Side-chain recognition between a nanobody and a DUF3263 protein

The target is a DUF3263 domain-containing protein from Actinomycetes. The site considered here is mostly helical, with a pair of neighboring tryptophans and many arginine and lysine side chains.

Target sequence: MTASPADSSGRPVAPSTGALGERGTHLLDFERAWWKYAGSKDEGIREQFGMSTTRYYQALNALLDDPAAMAYDALLVKRLRRERDRRQRERSARRLQGR

The binder is a nanobody of 126 residues, with this starting sequence: EVQLVESGGGLVQPGGSLRLSCAASGRTSSIRIMAWYRQAPGKGRELVAGIQDDGETVYADSVKGRFTISRDNAKNTLYLQMNSLRPEDTAVYYCAAYAEVDIGGGGGGYTHKLYWGQGTLVTVSS

Folding the sequences together gives this model.
């Protein structure tokens, strides 16, 4: 959504798959749309990426801190960061209550 | 365990309205997304509308402006208000809930377990 500033030549620089890479854009596009299809997220991850769910989330979490991801889709990245933070808080709460 | 029970389907004339309900019970605190899907004869199941726990909604293009999804958190009930119904809206409508399940291990990931209701038939015909 948010476009990059113009380069030194004054030409607008739009987000591209080169800056984020094909996998990066694919990961974000999948996060935006996965639940719109009647299927499980785990199956989609294996079909679309050939990854375990654990490896997928490691890649996604690293991507969320990359400025190129924010440039590609700021609203999505902000939402995904909030979800990551919520999940962290829930895990911490369970450890404190795990008696 | 999440249980979903739909109601509100029926026979209605073109241009009419129906309101579908889906009552959720069980471990509802883990539900992050609720949605309505439909399956017309000879077609695959398709998303009609969805609502996330932050209130964000999505609609299929074919129903925008006519259908409204909403959720009453106090009652754990999902609604679909269907106005200006057309014969092509005839389908079995399914309530769906995506509940988060912590997968453990590294990576900080969650999976989603998908629960379905049994469906409620909507027939739009003169």
């Amino acid at each position: 959504m948010t476009a990059s500033p113009a380069d030194s030549s004054g030409r607008p620089v739009a987000p591209s798959t080169g800056a984020l890479g094909e996998r990066g854009t694919h990961l974000l596009d999948f996060e935006r749309a996965w639940w719109k299809y009647a299927g499980s997220k785990d199956e989609g991850i294996r079909e679309q990426f050939g990854m375990s769910t654990t490896r997928y989330y490691q890649a996604l979490n690293a991507l969320l801190d990359d400025p190129a991801a924010m440039a590609y889709d700021a609203l999505l990245v902000k939402r995904l960061r909030r979800e990551r933070d919520r999940r962290q808080r829930e895990r911490s709460a369970r450890r404190l209550q795990g008696r | 365990e999440v249980q979903l029970v739909e109601s509100g389907g029926g026979l209605v004339q073109p241009g009419g309205s129906l309101r579908l309900s889906c009552a959720a019970s069980g471990r509802t605190s883990s539900i992050r997304i609720m949605a309505w899907y439909r399956q017309a004869p000879g077609k695959g199941r398709e998303l009609v509308a969805g609502i996330q726990d932050d209130g964000e909604t999505v609609y299929a293009d074919s129903v925008k402006g006519r259908f409204t999804i909403s959720r009453d958190n106090a009652k754990n009930t999902l609604y679909l208000q269907m106005n200006s119904l057309r014969p092509e809206d005839t389908a079995v409508y399914y309530c769906a809930a995506y509940a988060e399940v912590d997968i453990g291990g590294g990576g900080g990931g969650y999976t989603h377990k998908l629960y379905w209701g049994q469906g409620t038939l909507v027939t739009v015909s003169s």

All structures and outcomes described here are computed predictions, and none has been measured. Numbering runs sequentially along each chain and follows no antibody scheme. Each variant is compared with the parent sequence, meaning the best design up to that point.

Val58→Asp + Asp102→Pro is predicted to stabilize the complex. In CDR2, Asp58 keeps valine's contacts with target Trp35 and Lys36 and adds a salt bridge to the lysine. In CDR3, Pro102 gives up salt bridges to target Arg91 and Arg94 and makes no lasting contact. Elsewhere, binder Asp54 pairs with target Arg82, while binder Gly109 and Tyr110 lose backbone hydrogen bonds. This comparison alone cannot divide the credit. Both substitutions enter the parent sequence.

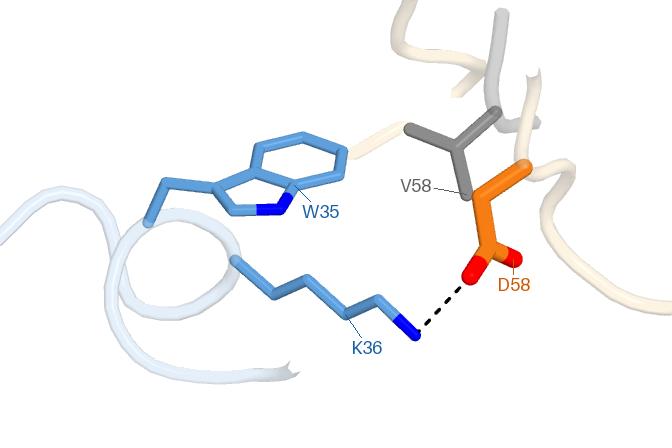
Val58→Asp beside target Trp35 and Lys36, with the old side chain in gray, the new one in orange and target residues in blue. Throughout, dashed lines are the polar contacts of just the one model drawn; the text follows the consensus of the predictions, so the two can differ.

With Asp58→Val, computed binding goes down sharply. The restored valine still touches target Trp35 but no longer engages Lys36, and binder Leu47 loses contact with Trp35. Because Pro102 remains, this isolates position 58 and suggests that pairing a carboxylate with the lysine accounts for the preceding gain. Asp58 stays.

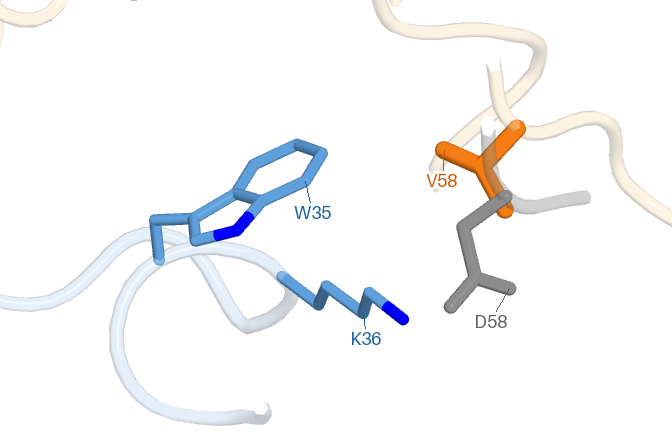
Asp58→Val beside target Trp35 and Lys36.

Arg32→Trp, in CDR1, is expected to give a much weaker binder. The arginine lies against target Arg86, despite their like charges, and forms a salt bridge with Glu90. A bulky, neutral indole may fit poorly among these charged groups, but the variant cannot be placed reliably on the target, so its contacts offer no explanation. It is set aside.

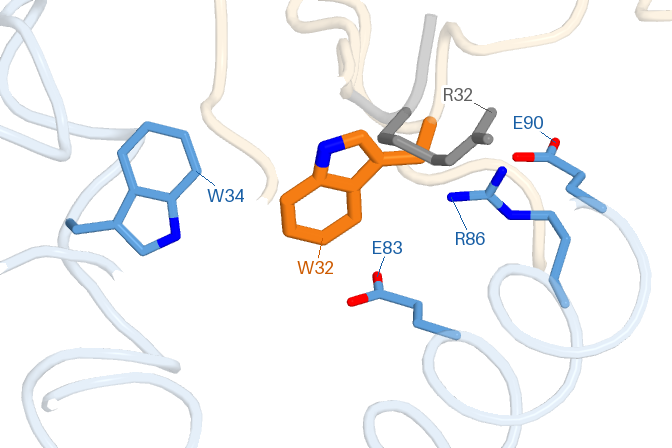
Arg32→Trp with target Trp34, Glu83, Arg86 and Glu90.

Glu56→His, in CDR2, is predicted to destabilize the complex. Glutamate forms a salt bridge with target Arg79, which histidine only grazes. A largely neutral imidazole probably cannot replace that charge pairing, and the parent sequence keeps Glu56.

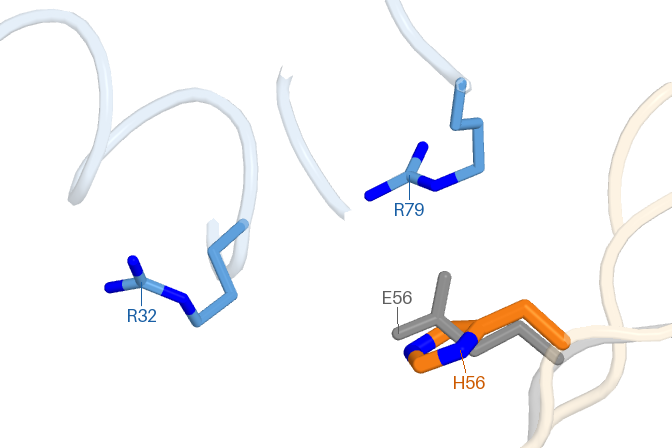
Glu56→His with the target's Arg32 and Arg79.

For Arg32→Glu + His112→Gln, computed binding falls steeply. In the parent sequence, Arg32 rests against target Arg86, and His112 in CDR3 against target Trp34 and Lys41. An acid near Arg86 might look attractive, but no dependable bound arrangement emerges, and the loss cannot be assigned to either substitution. Neither is kept.

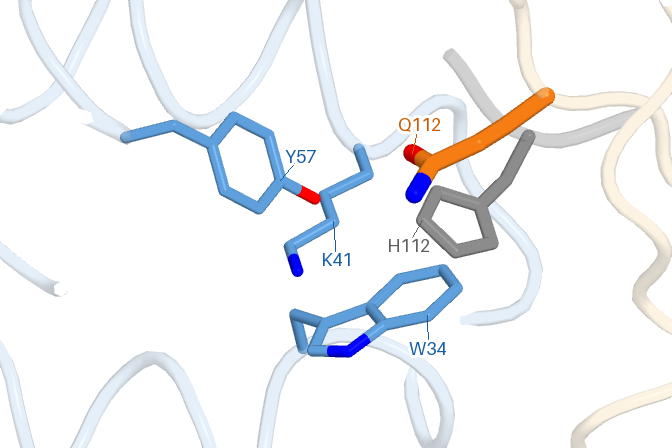
His112→Gln with target Trp34, Lys41 and Tyr57, the variant superimposed on the earlier design's pose.

Gly50→Ile, in CDR2, is predicted to destabilize the complex greatly. Glycine scarcely reaches target Trp35, whereas isoleucine presses against it. However, binder Asp58 and Tyr98 both lose their packing with that tryptophan, and Tyr98 loses its hydrogen bond to the Trp35 backbone. The branched side chain seems to occupy room that Trp35 needs to settle among its other partners. Gly50 remains.

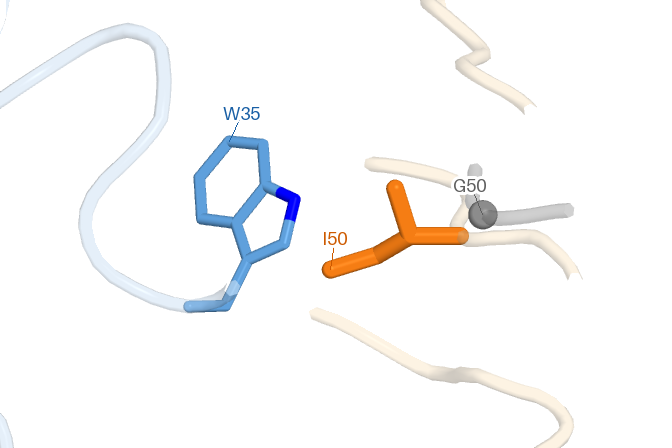
Gly50→Ile next to target Trp35.

The CDR3 variant Tyr110→Glu is expected to be a weaker binder. Tyrosine lies against target Tyr57 and Arg87 and hydrogen-bonds to Arg91. Glutamate stays against Arg87 and forms a salt bridge with it, but loses the other partners. The new ion pair apparently does not repay the loss of the ring's broader contact, so tyrosine is retained.

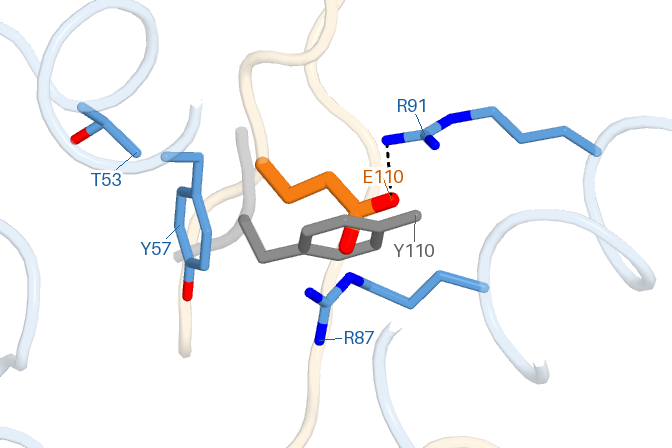
Tyr110→Glu among target Thr53, Tyr57, Arg87 and Arg91.

With Gln52→Phe, in CDR2, computed binding goes up. Glutamine rests against target Arg79, and phenylalanine keeps that contact while also reaching Trp35. An aromatic ring suits both an indole and the flat guanidinium group of arginine, which plausibly explains the gain. Unlike Ile50, it adds contact with Trp35 without costing any elsewhere. Phe52 joins the parent sequence.

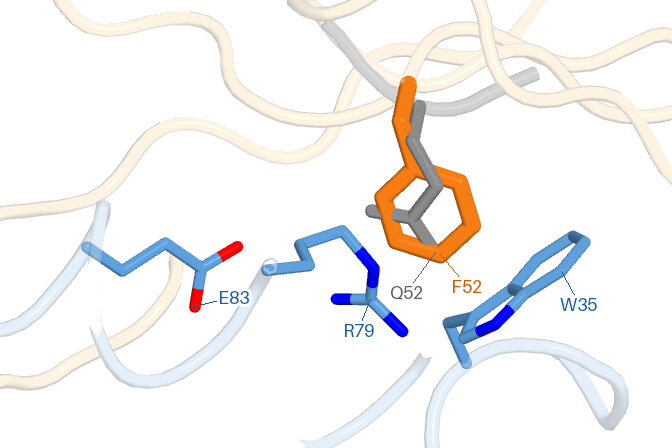
Gln52→Phe with target Trp35, Arg79 and Glu83.

Tyr110→Lys is predicted to destabilize the complex severely. Lysine preserves the contacts with target Tyr57 and Arg87, and gains a backbone hydrogen bond to Tyr57 and a salt bridge to Glu83, although the hydrogen bond to Arg91 disappears. These contacts hardly explain so large a loss. Together with the glutamate variant, the result suggests that the phenolic ring itself matters, and a positive charge near the target's arginines may add a penalty. Tyr110 stays.

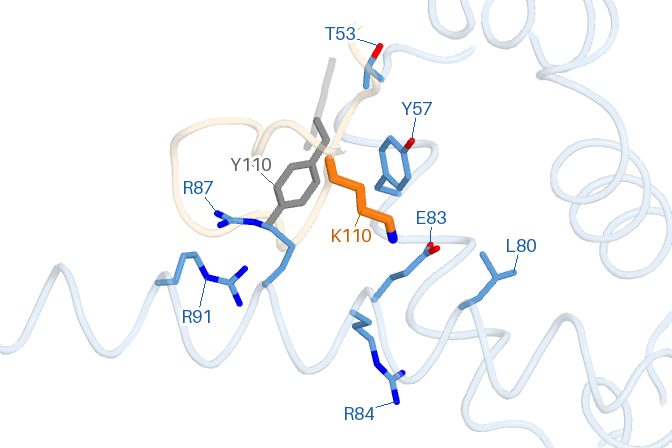
Tyr110→Lys among target residues including Tyr57, Glu83, Arg87 and Arg91.

His112→Tyr is expected to make a stronger binder. Tyrosine maintains histidine's contacts with target Trp34 and Lys41 and adds a hydrogen bond to Arg87. The longer aromatic side chain probably preserves the fit while bringing a hydroxyl within reach of the arginine. Tyr112 is carried forward.

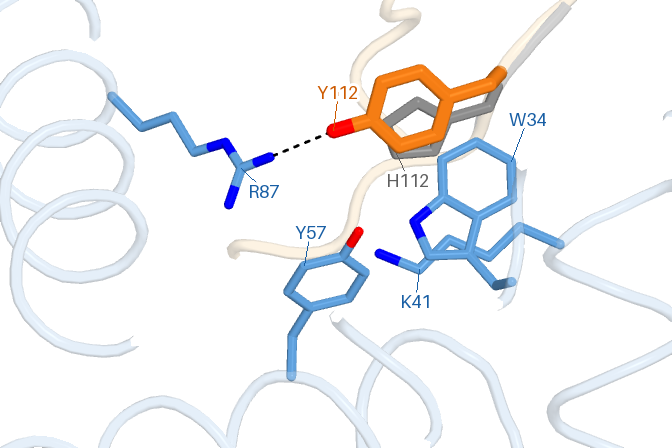
His112→Tyr with target Trp34, Lys41, Tyr57 and Arg87.

Ile33→Met + Gly108→Phe lowers computed binding by a wide margin. In CDR1, isoleucine contacts target Trp35, and methionine extends to Trp34 as well. In CDR3, glycine brushes target Tyr57 and Arg91, and phenylalanine only skims Tyr57. Binder Glu100 gains packing with target Arg87, but binder Tyr112 loses its hydrogen bond to that arginine, and binder Leu114 leaves target Ala38. The larger side chains may displace CDR3, though either substitution could be responsible. Both are dropped.

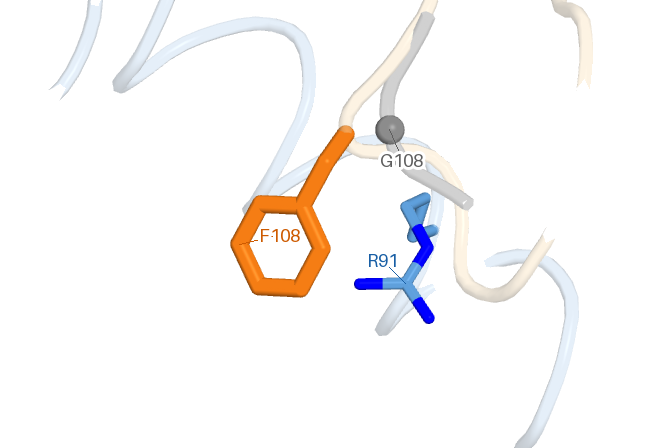
Gly108→Phe near target Arg91.

The Arg32→Asn variant is expected to bind more weakly. In the current parent sequence, arginine lies along target Arg86, whereas the shorter asparagine makes only glancing contact with Glu83 and Arg86. Binder Glu100 again settles against target Arg87. Removing the like-charge pairing brings no net benefit, perhaps because arginine's reach and shape outweigh the repulsion. Arg32 is retained.

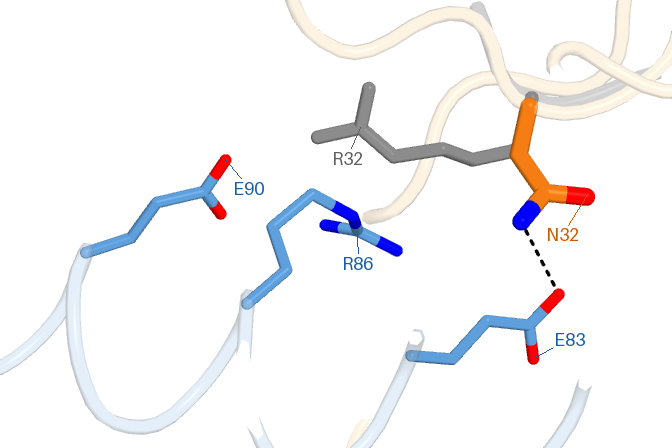
Arg32→Asn with target Glu83, Arg86 and Glu90.

Tyr98→Ile + Leu114→Gly, both in CDR3, is predicted to destabilize the complex markedly. Tyr98 contacts target Trp34 and Trp35 and hydrogen-bonds to the Trp35 backbone, while isoleucine reaches only Trp34. Gly114 gives up leucine's contact with target Ala38. Binder Tyr110 also parts from target Tyr57, although binder Glu100 gains packing with target Arg87. Both substitutions remove contact, so their shares are uncertain, and neither is adopted.

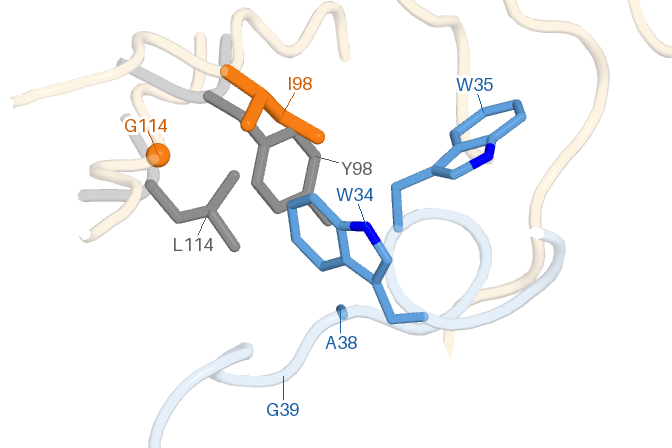
Tyr98→Ile + Leu114→Gly with target Trp34, Trp35, Ala38 and Gly39.

Gly107→His + Leu114→Lys, also in CDR3, leaves computed binding essentially unchanged. Glycine lightly touches target Thr54, and histidine only brushes Thr54 and Arg91. Lys114 exchanges leucine's contact with target Ala38 for a faint one with Trp35, and the binder's framework residues Tyr37 and Trp116 also lose contact with Ala38. Packing around that alanine may contribute little, unless the substitutions offset each other. The parent sequence stands.

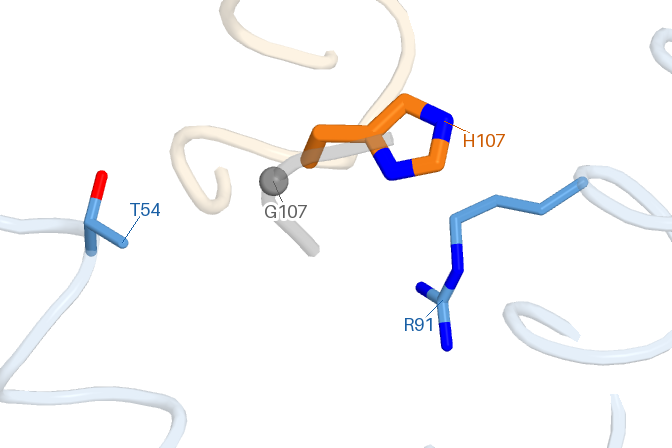
Gly107→His near target Thr54 and Arg91.

Tyr98→Val is expected to yield a far weaker binder. Like isoleucine, valine touches target Trp34 but loses both the packing with Trp35 and the hydrogen bond to its backbone. This single substitution shows that replacing Tyr98 can be enough for a large predicted loss, probably because a short aliphatic group supplies neither ring nor hydroxyl. Tyr98 is kept.

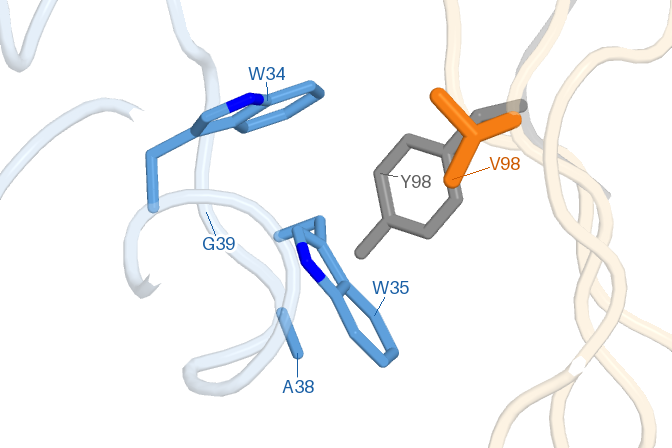
Tyr98→Val with target Trp34, Trp35, Ala38 and Gly39.

With Gly109→Ile, in CDR3, computed binding goes down. Glycine skims target Thr54 and Tyr57. Isoleucine makes firmer contact with Thr53 and Thr54, but the neighboring binder Tyr110 loses its packing with target Tyr57. Glycine may permit a loop shape that seats this ring, and it remains in place.

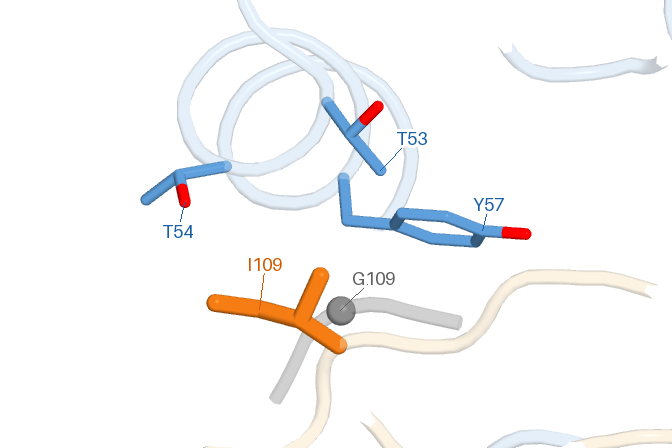
Gly109→Ile with target Thr53, Thr54 and Tyr57.

The best design of the series carries Gln52→Phe + Val58→Asp + Asp102→Pro + His112→Tyr. It is expected to be a much stronger binder than the starting nanobody, and its interface is modelled with confidence.

Final sequence: EVQLVESGGGLVQPGGSLRLSCAASGRTSSIRIMAWYRQAPGKGRELVAGIFDDGETDYADSVKGRFTISRDNAKNTLYLQMNSLRPEDTAVYYCAAYAEVPIGGGGGGYTYKLYWGQGTLVTVSS

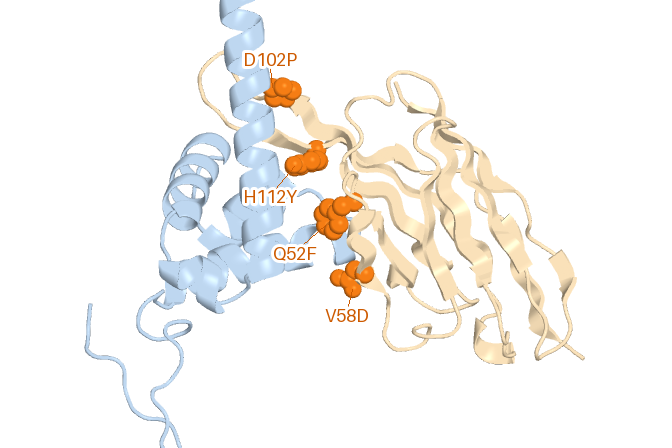
The whole final complex, with the target in pale blue, the binder in pale orange and side chains that differ from the start as orange spheres.

The predictions favor a binder that surrounds target Trp34 and Trp35 with aromatic side chains, supplied here by Phe52, Tyr98 and Tyr112, with the tyrosines also making hydrogen bonds. Binder Tyr110 provides another ring against target Tyr57 and Arg87. Around this core, the predictions favor acids facing the target's basic residues, most clearly Asp58 opposite target Lys36 and Glu56 opposite target Arg79. Binder Asp54 and Glu100 form similar pairs, although neither is varied here, and nothing shows that Pro102 helps. At binder position 32, arginine is preferred to every replacement tried, despite the nearby positive charge.

The predictions disfavor shortening Tyr98, trading the ring at position 110 for a charge of either sign, removing the acids at 56 and 58, and putting a bulky branched side chain in place of Gly50 or Gly109. On this surface, a new contact is most likely to improve computed binding when the existing aromatic contacts and hydrogen bonds of the core stay intact.